# Mutating a minibinder against an Ig-like domain-containing protein

The target is an Ig-like domain-containing protein.

Target sequence: IGKAGTAKEVITRTVKVTNVGRPSMAEDRSTVTAATGMTVTPASASVVKGQSTTLTVAFQPEGVTDKSFRAVSADKTKATVSVSGMTITVNGVAAGKVNIPVVSSNGEFAAVAEITVTAS

Starting binder: SEREVREIERMYEKIERLMEEAKRKKGSGEAARLRKEIMKILIKAMRRLVKLRKKVRREGGSPEIERILDSLAQRLFRHIDLYSPL

Co-folded model of the target and the binder:
């Protein structure tokens, strides 16, 4: 009967090394910090046609690795959007109300901001 | 949850059909109307996907359902990306 204790010690050390490196904030993937939430601030805003306002996207907790998202204007004749970093710039085009849906890359969180574009 | 997945899939199929029609009618008033209808369905599908994912997380979903939800999210992103230039 070989040295069973020696084999167990090797296996135990290997398992501990492979398991010890997992961060407490990571989800089931070893190198990823998973989001628990996404916010878009403010949830509603006004902008004068011809002017711009901004919406800020944030993920919780701080340190989330995948902060990617999509934003789109529901009606580009009322307002257009562009994204830079975590900021959505909303350009007012014509008076009216328009929704700006925002969804995280994994489809886990979504928000719809409402923009009111005013004539003046 | 399987019924909820199929509901989202049917919404995506309708979005796809409406997008093809809007491309054929580009520059017309009908294309503008179709874009509004597409956005309405897109927002609804987005909300249902998020609600379903939250439900699955709360109830402890299987790896299989998580993979299906990931696939639905990627399709949603594709629809959003295709909507932008439409």
């Amino acid at each position: 009967i070989g040295k069973a204790g020696t084999a167990k010690e090797v296996i135990t050390r290997t398992v501990k090394v492979t398991n010890v490196g997992r961060p407490s904030m990571a989800e089931d993937r070893s190198t990823v910090t998973a989001a628990t939430g996404m916010t878009v601030t403010p949830a509603s805003a006004s902008v004068v046609k011809g002017q711009s306002t901004t919406l800020t996207v944030a993920f919780q907790p701080e340190g989330v690795t995948d902060k990617s998202f999509r934003a789109v204007s529901a009606d580009k004749t009322k307002a257009t959007v562009s994204v830079s970093g975590m900021t959505i710039t909303v350009n007012g085009v014509a008076a009216g109300k328009v929704n700006i849906p925002v969804v995280s890359s994994n489809g886990e969180f979504a928000a719809v901001a409402e923009i009111t574009v005013t004539a003046s | 949850s399987e019924r909820e997945v199929r509901e989202i899939e049917r919404m995506y199929e309708k979005i796809e059909r409406l997008m093809e029609e809007a491309k054929r009618k580009k520059g017309s008033g009908e294309a503008a109307r179709l874009r509004k209808e597409i956005m309405k369905i897109l927002i609804k599908a987005m909300r249902r996907l998020v609600k379903l994912r939250k439900k699955v997380r709360r109830e402890g979903g299987s790896p299989e359902i998580e993979r299906i939800l990931d696939s639905l999210a990627q399709r949603l992103f594709r629809h959003i990306d295709l909507y932008s230039p439409l």

All structures and binding outcomes here are predictions from modeled interfaces, not measurements.

## Trial 1: Arg47Ile and Leu86Asp

The Arg47Ile/Leu86Asp variant is predicted to bind the target far worse than the starting design. Originally, Arg47 in binder helix 2 only grazes target Val112, and the terminal Leu86 only grazes target Lys76. The variant has no reliable pose, so its contacts cannot explain the loss or show which mutation causes it.

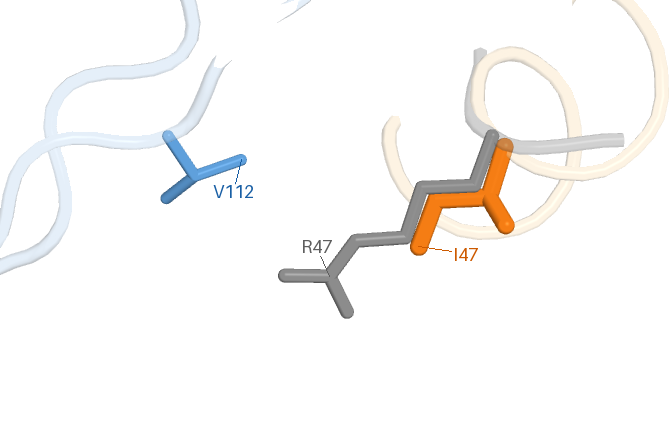
Arg47Ile (old side chain gray, new orange) near target Val112 (blue), with the variant overlaid on the earlier pose. Dashes in these pictures mark polar contacts in a single prediction; the text goes by what most predictions agree on, which may be fewer bonds.

## Trial 2: Arg47Phe

Predicted binding after Arg47Phe is stronger. Where the arginine hardly reaches target Val112, the phenylalanine lies against Ala110, Ala111 and Val112. That stretch of target strand is nonpolar, and a broad ring probably covers it better than a flexible, charged side chain. This variant becomes the current lead.

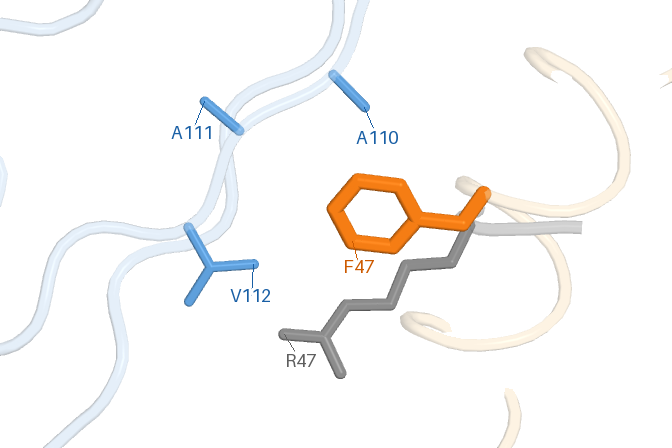
Arg47Phe with target Ala110, Ala111 and Val112.

## Trial 3: Asp81Trp

With Asp81Trp, the binder is expected to bind far more weakly than the current lead. Asp81, in binder helix 3, forms a salt bridge with target Arg70, and the variant cannot be placed with confidence. Losing the charge pair is a plausible cause, though the indole's bulk could also matter. Asp81 stays.

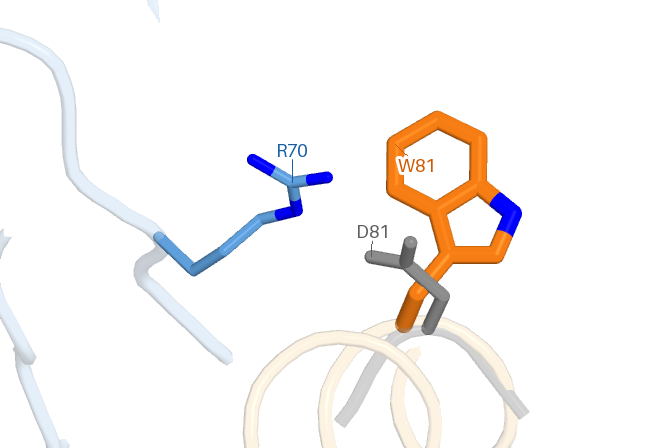
Asp81Trp near target Arg70, with the variant overlaid on the earlier pose.

## Trial 4: Ile43Phe and Phe77Asp

Relative to the current lead, Ile43Phe with Phe77Asp greatly weakens the predicted association. In helix 2, Phe43 keeps the isoleucine's contact with target Pro101 and adds Val112. In helix 3, Asp77 makes a salt bridge to target Arg70 but gives up the ring's packing against Val103 and Ser105.

The pose shifts, and binder Met46, Phe47 and Tyr83 all lose contacts. The new charge pair may be a poor trade for nonpolar packing, but neither mutation is tested alone. Both are dropped.

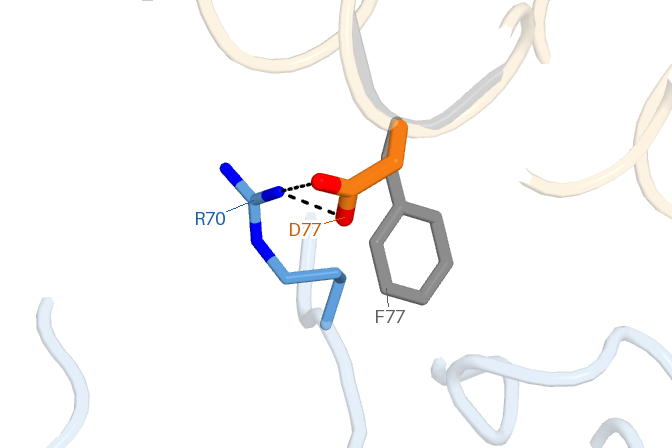
Phe77Asp with target Arg70, the old binder overlaid on the new pose.

## Trial 5: Ala73Pro

With Ala73Pro, computed affinity roughly matches the current lead. The alanine in helix 3 skims target loop residues Asn106 and Gly107, whereas proline sits against them. Binder Arg53 also gains packing with target Gly107 and a salt bridge to Glu108. Proline's tendency to strain a helix may offset these additions. It is not kept.

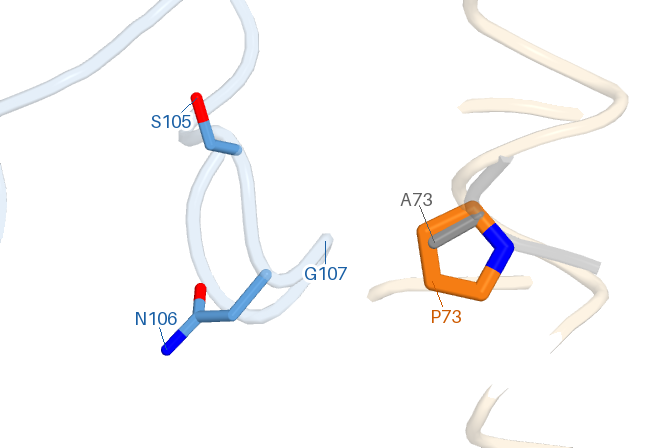
Ala73Pro with target Ser105, Asn106 and Gly107, the old binder overlaid on the new pose.

## Trial 6: Met46Trp

Met46Trp gives a large predicted affinity loss. The methionine in helix 2 rests on target Pro101, Val103 and Ala110. Tryptophan keeps Val103 but otherwise turns to Ser104 and Gly107, and hydrogen bonds to the Phe109 backbone. The pose shifts, taking binder Met39 and Tyr83 off target Ala74. The rigid ring probably cannot fit where the flexible methionine does, so Met46 stays.

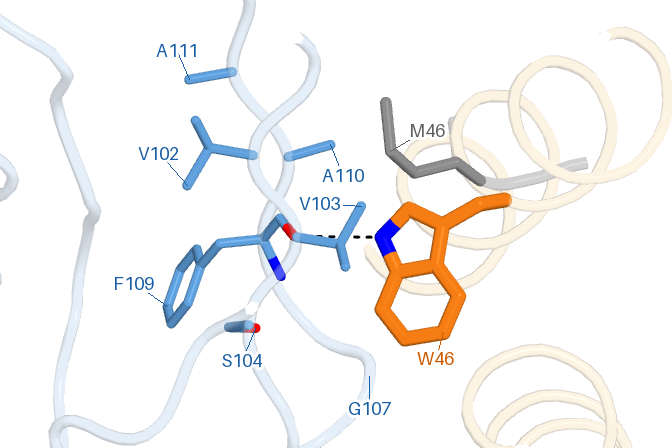
Met46Trp with target Val103, Ser104, Gly107, Phe109 and Ala110.

## Trial 7: Leu86Trp

The Leu86Trp variant is predicted to bind far worse. Unlike the leucine, Trp86 packs against target Lys76 and hydrogen bonds to it through its own backbone. Binder Met39 and Ile43 also gain contacts, but Met46 loses target Ala110, Phe47 loses Ala111 and Val50 loses Glu108. A better grip at the tail seems to come at the expense of helix 2's central packing. Leu86 stays.

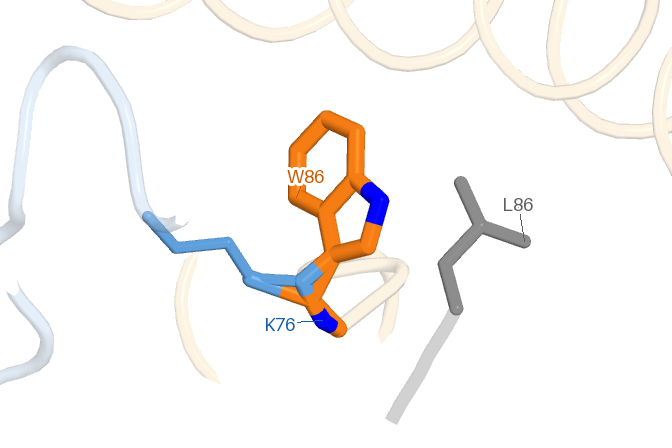
Leu86Trp with target Lys76, the old binder overlaid on the new pose.

## Trial 8: Met46Val and Ile80Val

Modeled binding after Met46Val and Ile80Val is much weaker. Val46 still touches target Val103 but no longer reaches Pro101 or Ala110, while Val80 in helix 3 keeps the contact with target Val72. Together with the tryptophan result, this suggests position 46 needs both reach and flexibility, although the shorter residue at 80 may share the blame. Neither is kept.

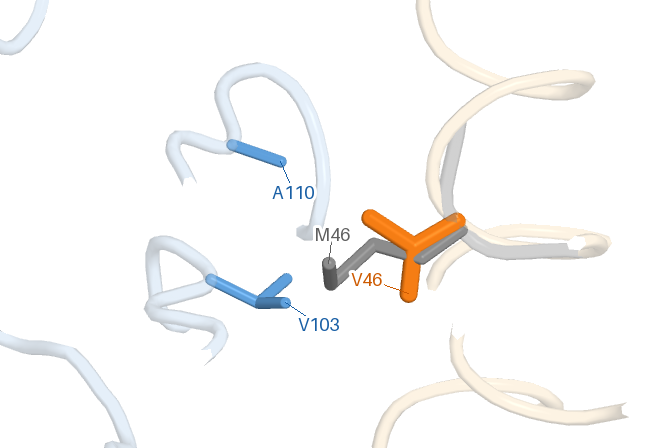
Met46Val with target Val103 and Ala110, the old binder overlaid on the new pose.

## Trial 9: Ser84Gln

With Ser84Gln, the binder is expected to bind about as strongly as the current lead. The serine, late in helix 3, brushes target Val72 and Lys76, and glutamine brushes Asn19, Ala71 and Lys76. Exchanging one set of marginal contacts for another apparently matters little. The lead is unchanged.

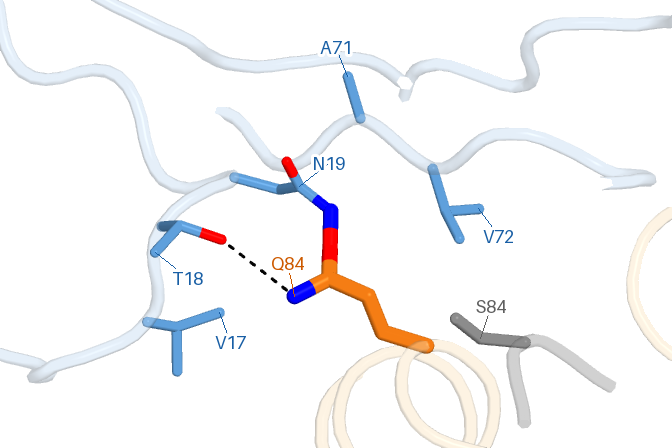
Ser84Gln with target Asn19, Ala71 and Val72.

## Trial 10: Tyr83Ile

Tyr83Ile leaves the predicted association about the same. The tyrosine in helix 3 leans on target Ala74 and hydrogen bonds to its backbone, while isoleucine only skims Val72. In the shifted pose, binder Arg35 hydrogen bonds to the target Ser73 backbone and lies against Lys76, despite their like charges. These contacts may compensate for the missing tyrosine. The mutation is not kept.

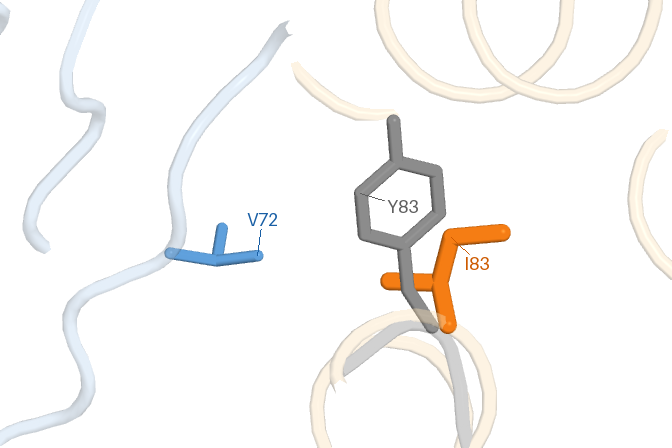
Tyr83Ile with target Val72, the old binder overlaid on the new pose.

## Trial 11: Met39Tyr and Arg53Leu

With Met39Tyr and Arg53Leu, computed affinity falls far below the current lead. Both sit in helix 2, where Met39 covers target Ala74 and Pro101, and Arg53 lies along Glu108 and hydrogen bonds to the Asn106 backbone. No dependable pose emerges. Tyrosine may crowd its site, and leucine's side chain cannot hydrogen bond, but the effects cannot be separated. Both are dropped.

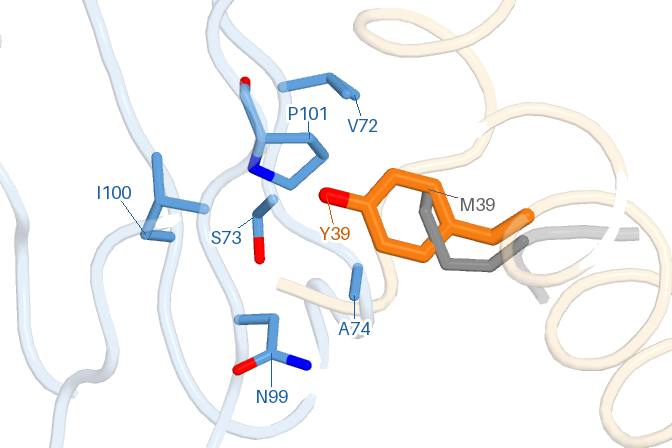
Met39Tyr near target Ala74 and Pro101, with the variant overlaid on the earlier pose.

## Trial 12: Leu76Ile

Leu76Ile brings a large predicted affinity loss. Binder Leu76, in helix 3, touches target Val103, whereas isoleucine makes no lasting contact and the binder adopts a different pose. The two are isomers, so shape is the likely issue: isoleucine branches closer to the backbone, which may disturb packing within the binder as well as against the target. Leu76 stays.

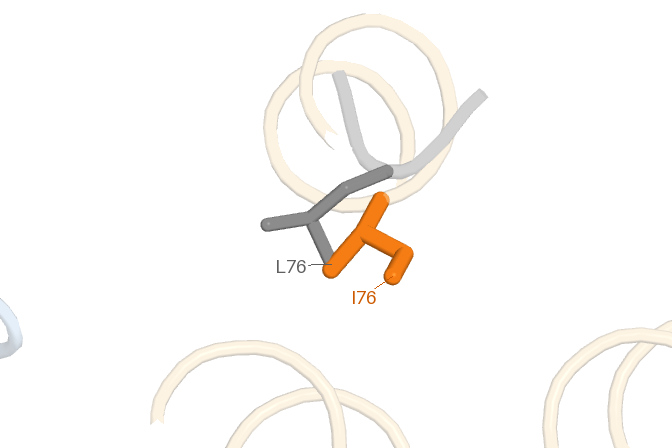
Leu76Ile, with the old binder overlaid on the new pose and no target residue close enough to draw.

## Trial 13: Ala73Lys and Pro85Ala

The Ala73Lys/Pro85Ala variant is predicted to bind the target better. Lys73 turns the alanine's glancing contact into packing against target Asn106 and Gly107, and hydrogen bonds to the Ser105 backbone. Ala85 loses the proline's backbone hydrogen bond to target Lys76, and binder Val50 loses target Ala110.

Lysine's long chain and amine suit an exposed loop backbone, while alanine may ease the end of helix 3. Either could explain the gain. Both enter the current lead.

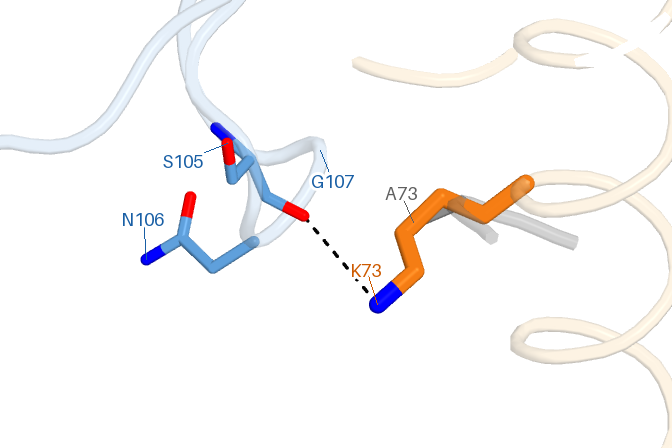
Ala73Lys with target Ser105, Asn106 and Gly107.

## Trial 14: Leu49Tyr

Predicted binding after Leu49Tyr is stronger. The leucine in helix 2 hardly reaches target Gly107, but tyrosine settles against it. Glycine leaves its backbone exposed, which likely suits a flat ring. The gain comes even though binder Lys73 loses Gly107 and Ser84 loses a backbone hydrogen bond to target Lys76. Tyr49 joins the current lead.

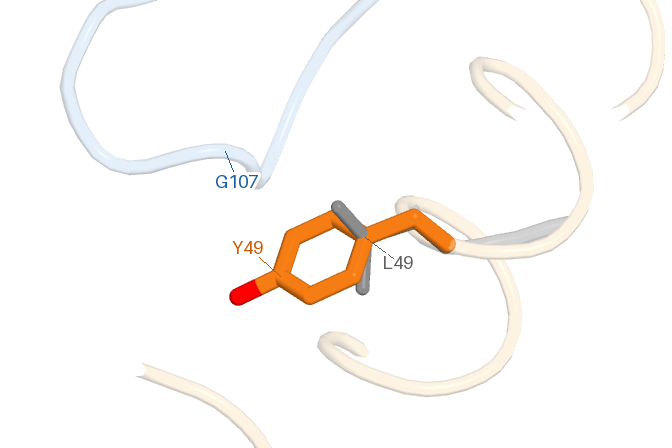
Leu49Tyr with target Gly107.

## Trial 15: Glu66Lys and Phe77Arg

With Glu66Lys and Phe77Arg, the binder is expected to bind more weakly than the current lead. Position 66, in helix 3, stays clear of the target either way. Arg77 loses the ring's contact with target Val103 and brings a positive charge next to Arg70. It hydrogen bonds to the target Ser105 backbone, while binder Lys73 stops doing so.

Lost nonpolar packing would fit both this and the Asp77 result, and repulsion may add to it here. An indirect effect of Lys66 cannot be excluded. Neither is kept.

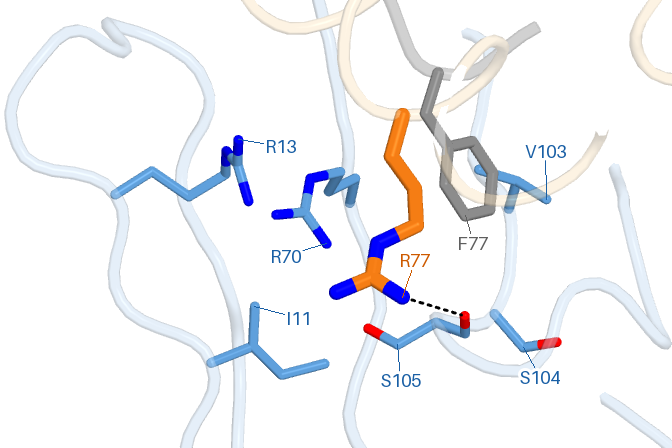
Phe77Arg with target Arg70, Val103 and Ser105.

## Trial 16: Lys54His

Lys54His leaves the modeled association essentially unchanged. The lysine in helix 2 lies against target Phe109, while histidine instead contacts Glu108 and hydrogen bonds to its backbone. Binder Lys73 loses its hydrogen bond to target Ser105. This looks like an even exchange, and Lys54 stays.

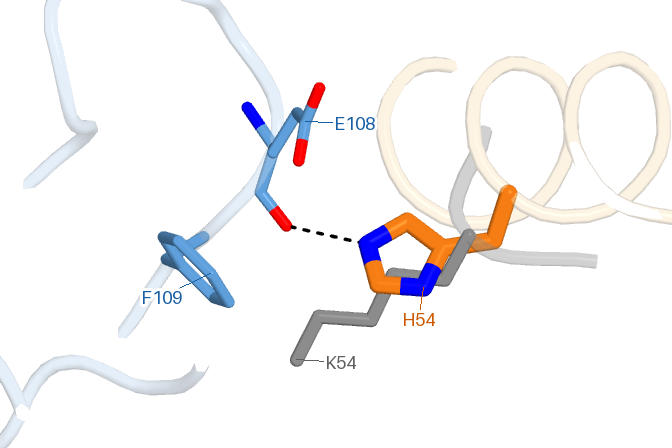
Lys54His with target Glu108 and Phe109.

## Trial 17: Val50Ala and Ser84Ala

With Val50Ala and Ser84Ala, computed affinity roughly matches the current lead. Ala50 in helix 2 keeps target Glu108 but loses Phe109, and Ala84 remains as peripheral as the serine. Binder Lys54 gains target Glu108, while Met46 loses Val103 and Lys73 loses its hydrogen bond to Ser105. The contacts do not explain why these losses cost so little. Neither mutation is kept.

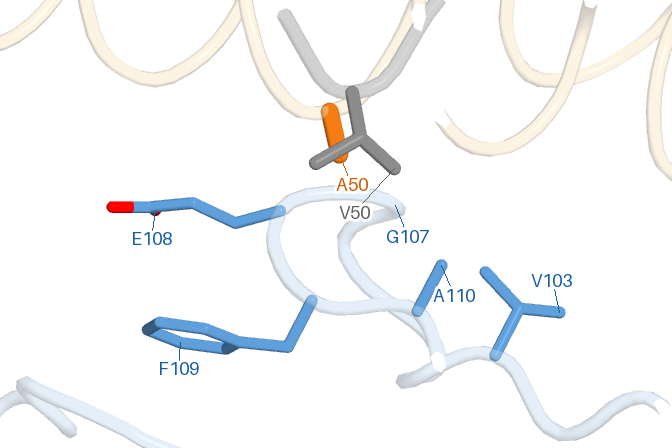
Val50Ala with target Glu108, Phe109 and Ala110.

## The final design

The best design comes from trial 14. It carries Arg47Phe, Leu49Tyr, Ala73Lys and Pro85Ala, has a confidently modeled interface, and is predicted to bind far better than the start.

Final binder: SEREVREIERMYEKIERLMEEAKRKKGSGEAARLRKEIMKILIKAMFRYVKLRKKVRREGGSPEIERILDSLKQRLFRHIDLYSAL

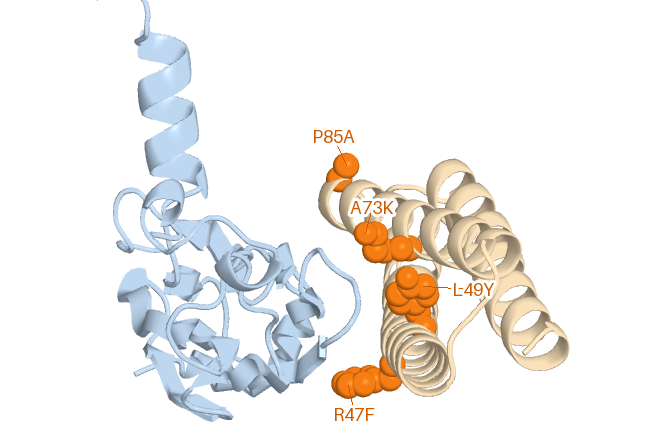
The final complex, with the target pale blue, the binder pale orange and the side chains that differ from the start as orange spheres.

## What this target wants

The predictions favor nonpolar coverage of the target's strands: binder Met39 and Ile43 on Pro101, a flexible Met46 across Pro101, Val103 and Ala110, Phe77 on Val103, and Ile80 on Val72. The clearest gains come from aromatic rings at underused positions, with Phe47 over target Ala110 to Val112 and Tyr49 over Gly107.

Around that core, the favored design pairs binder Asp81 with target Arg70 and binder Arg57 with target Glu108, which Arg53 also contacts. Lys73 reaches the target's Ser105 loop, though its benefit is seen only alongside Ala85 and its hydrogen bond appears dispensable. Binder positions 50, 54, 83 and 84 tolerate the replacements tried.

The predictions argue against tryptophan at binder positions 46, 81 or 86, and against isoleucine at 76. Less certainly, since the evidence comes from paired mutations, they disfavor a short side chain at 46 or a charge at 77. A new hydrogen bond or salt bridge seems to be worth little if the central packing suffers.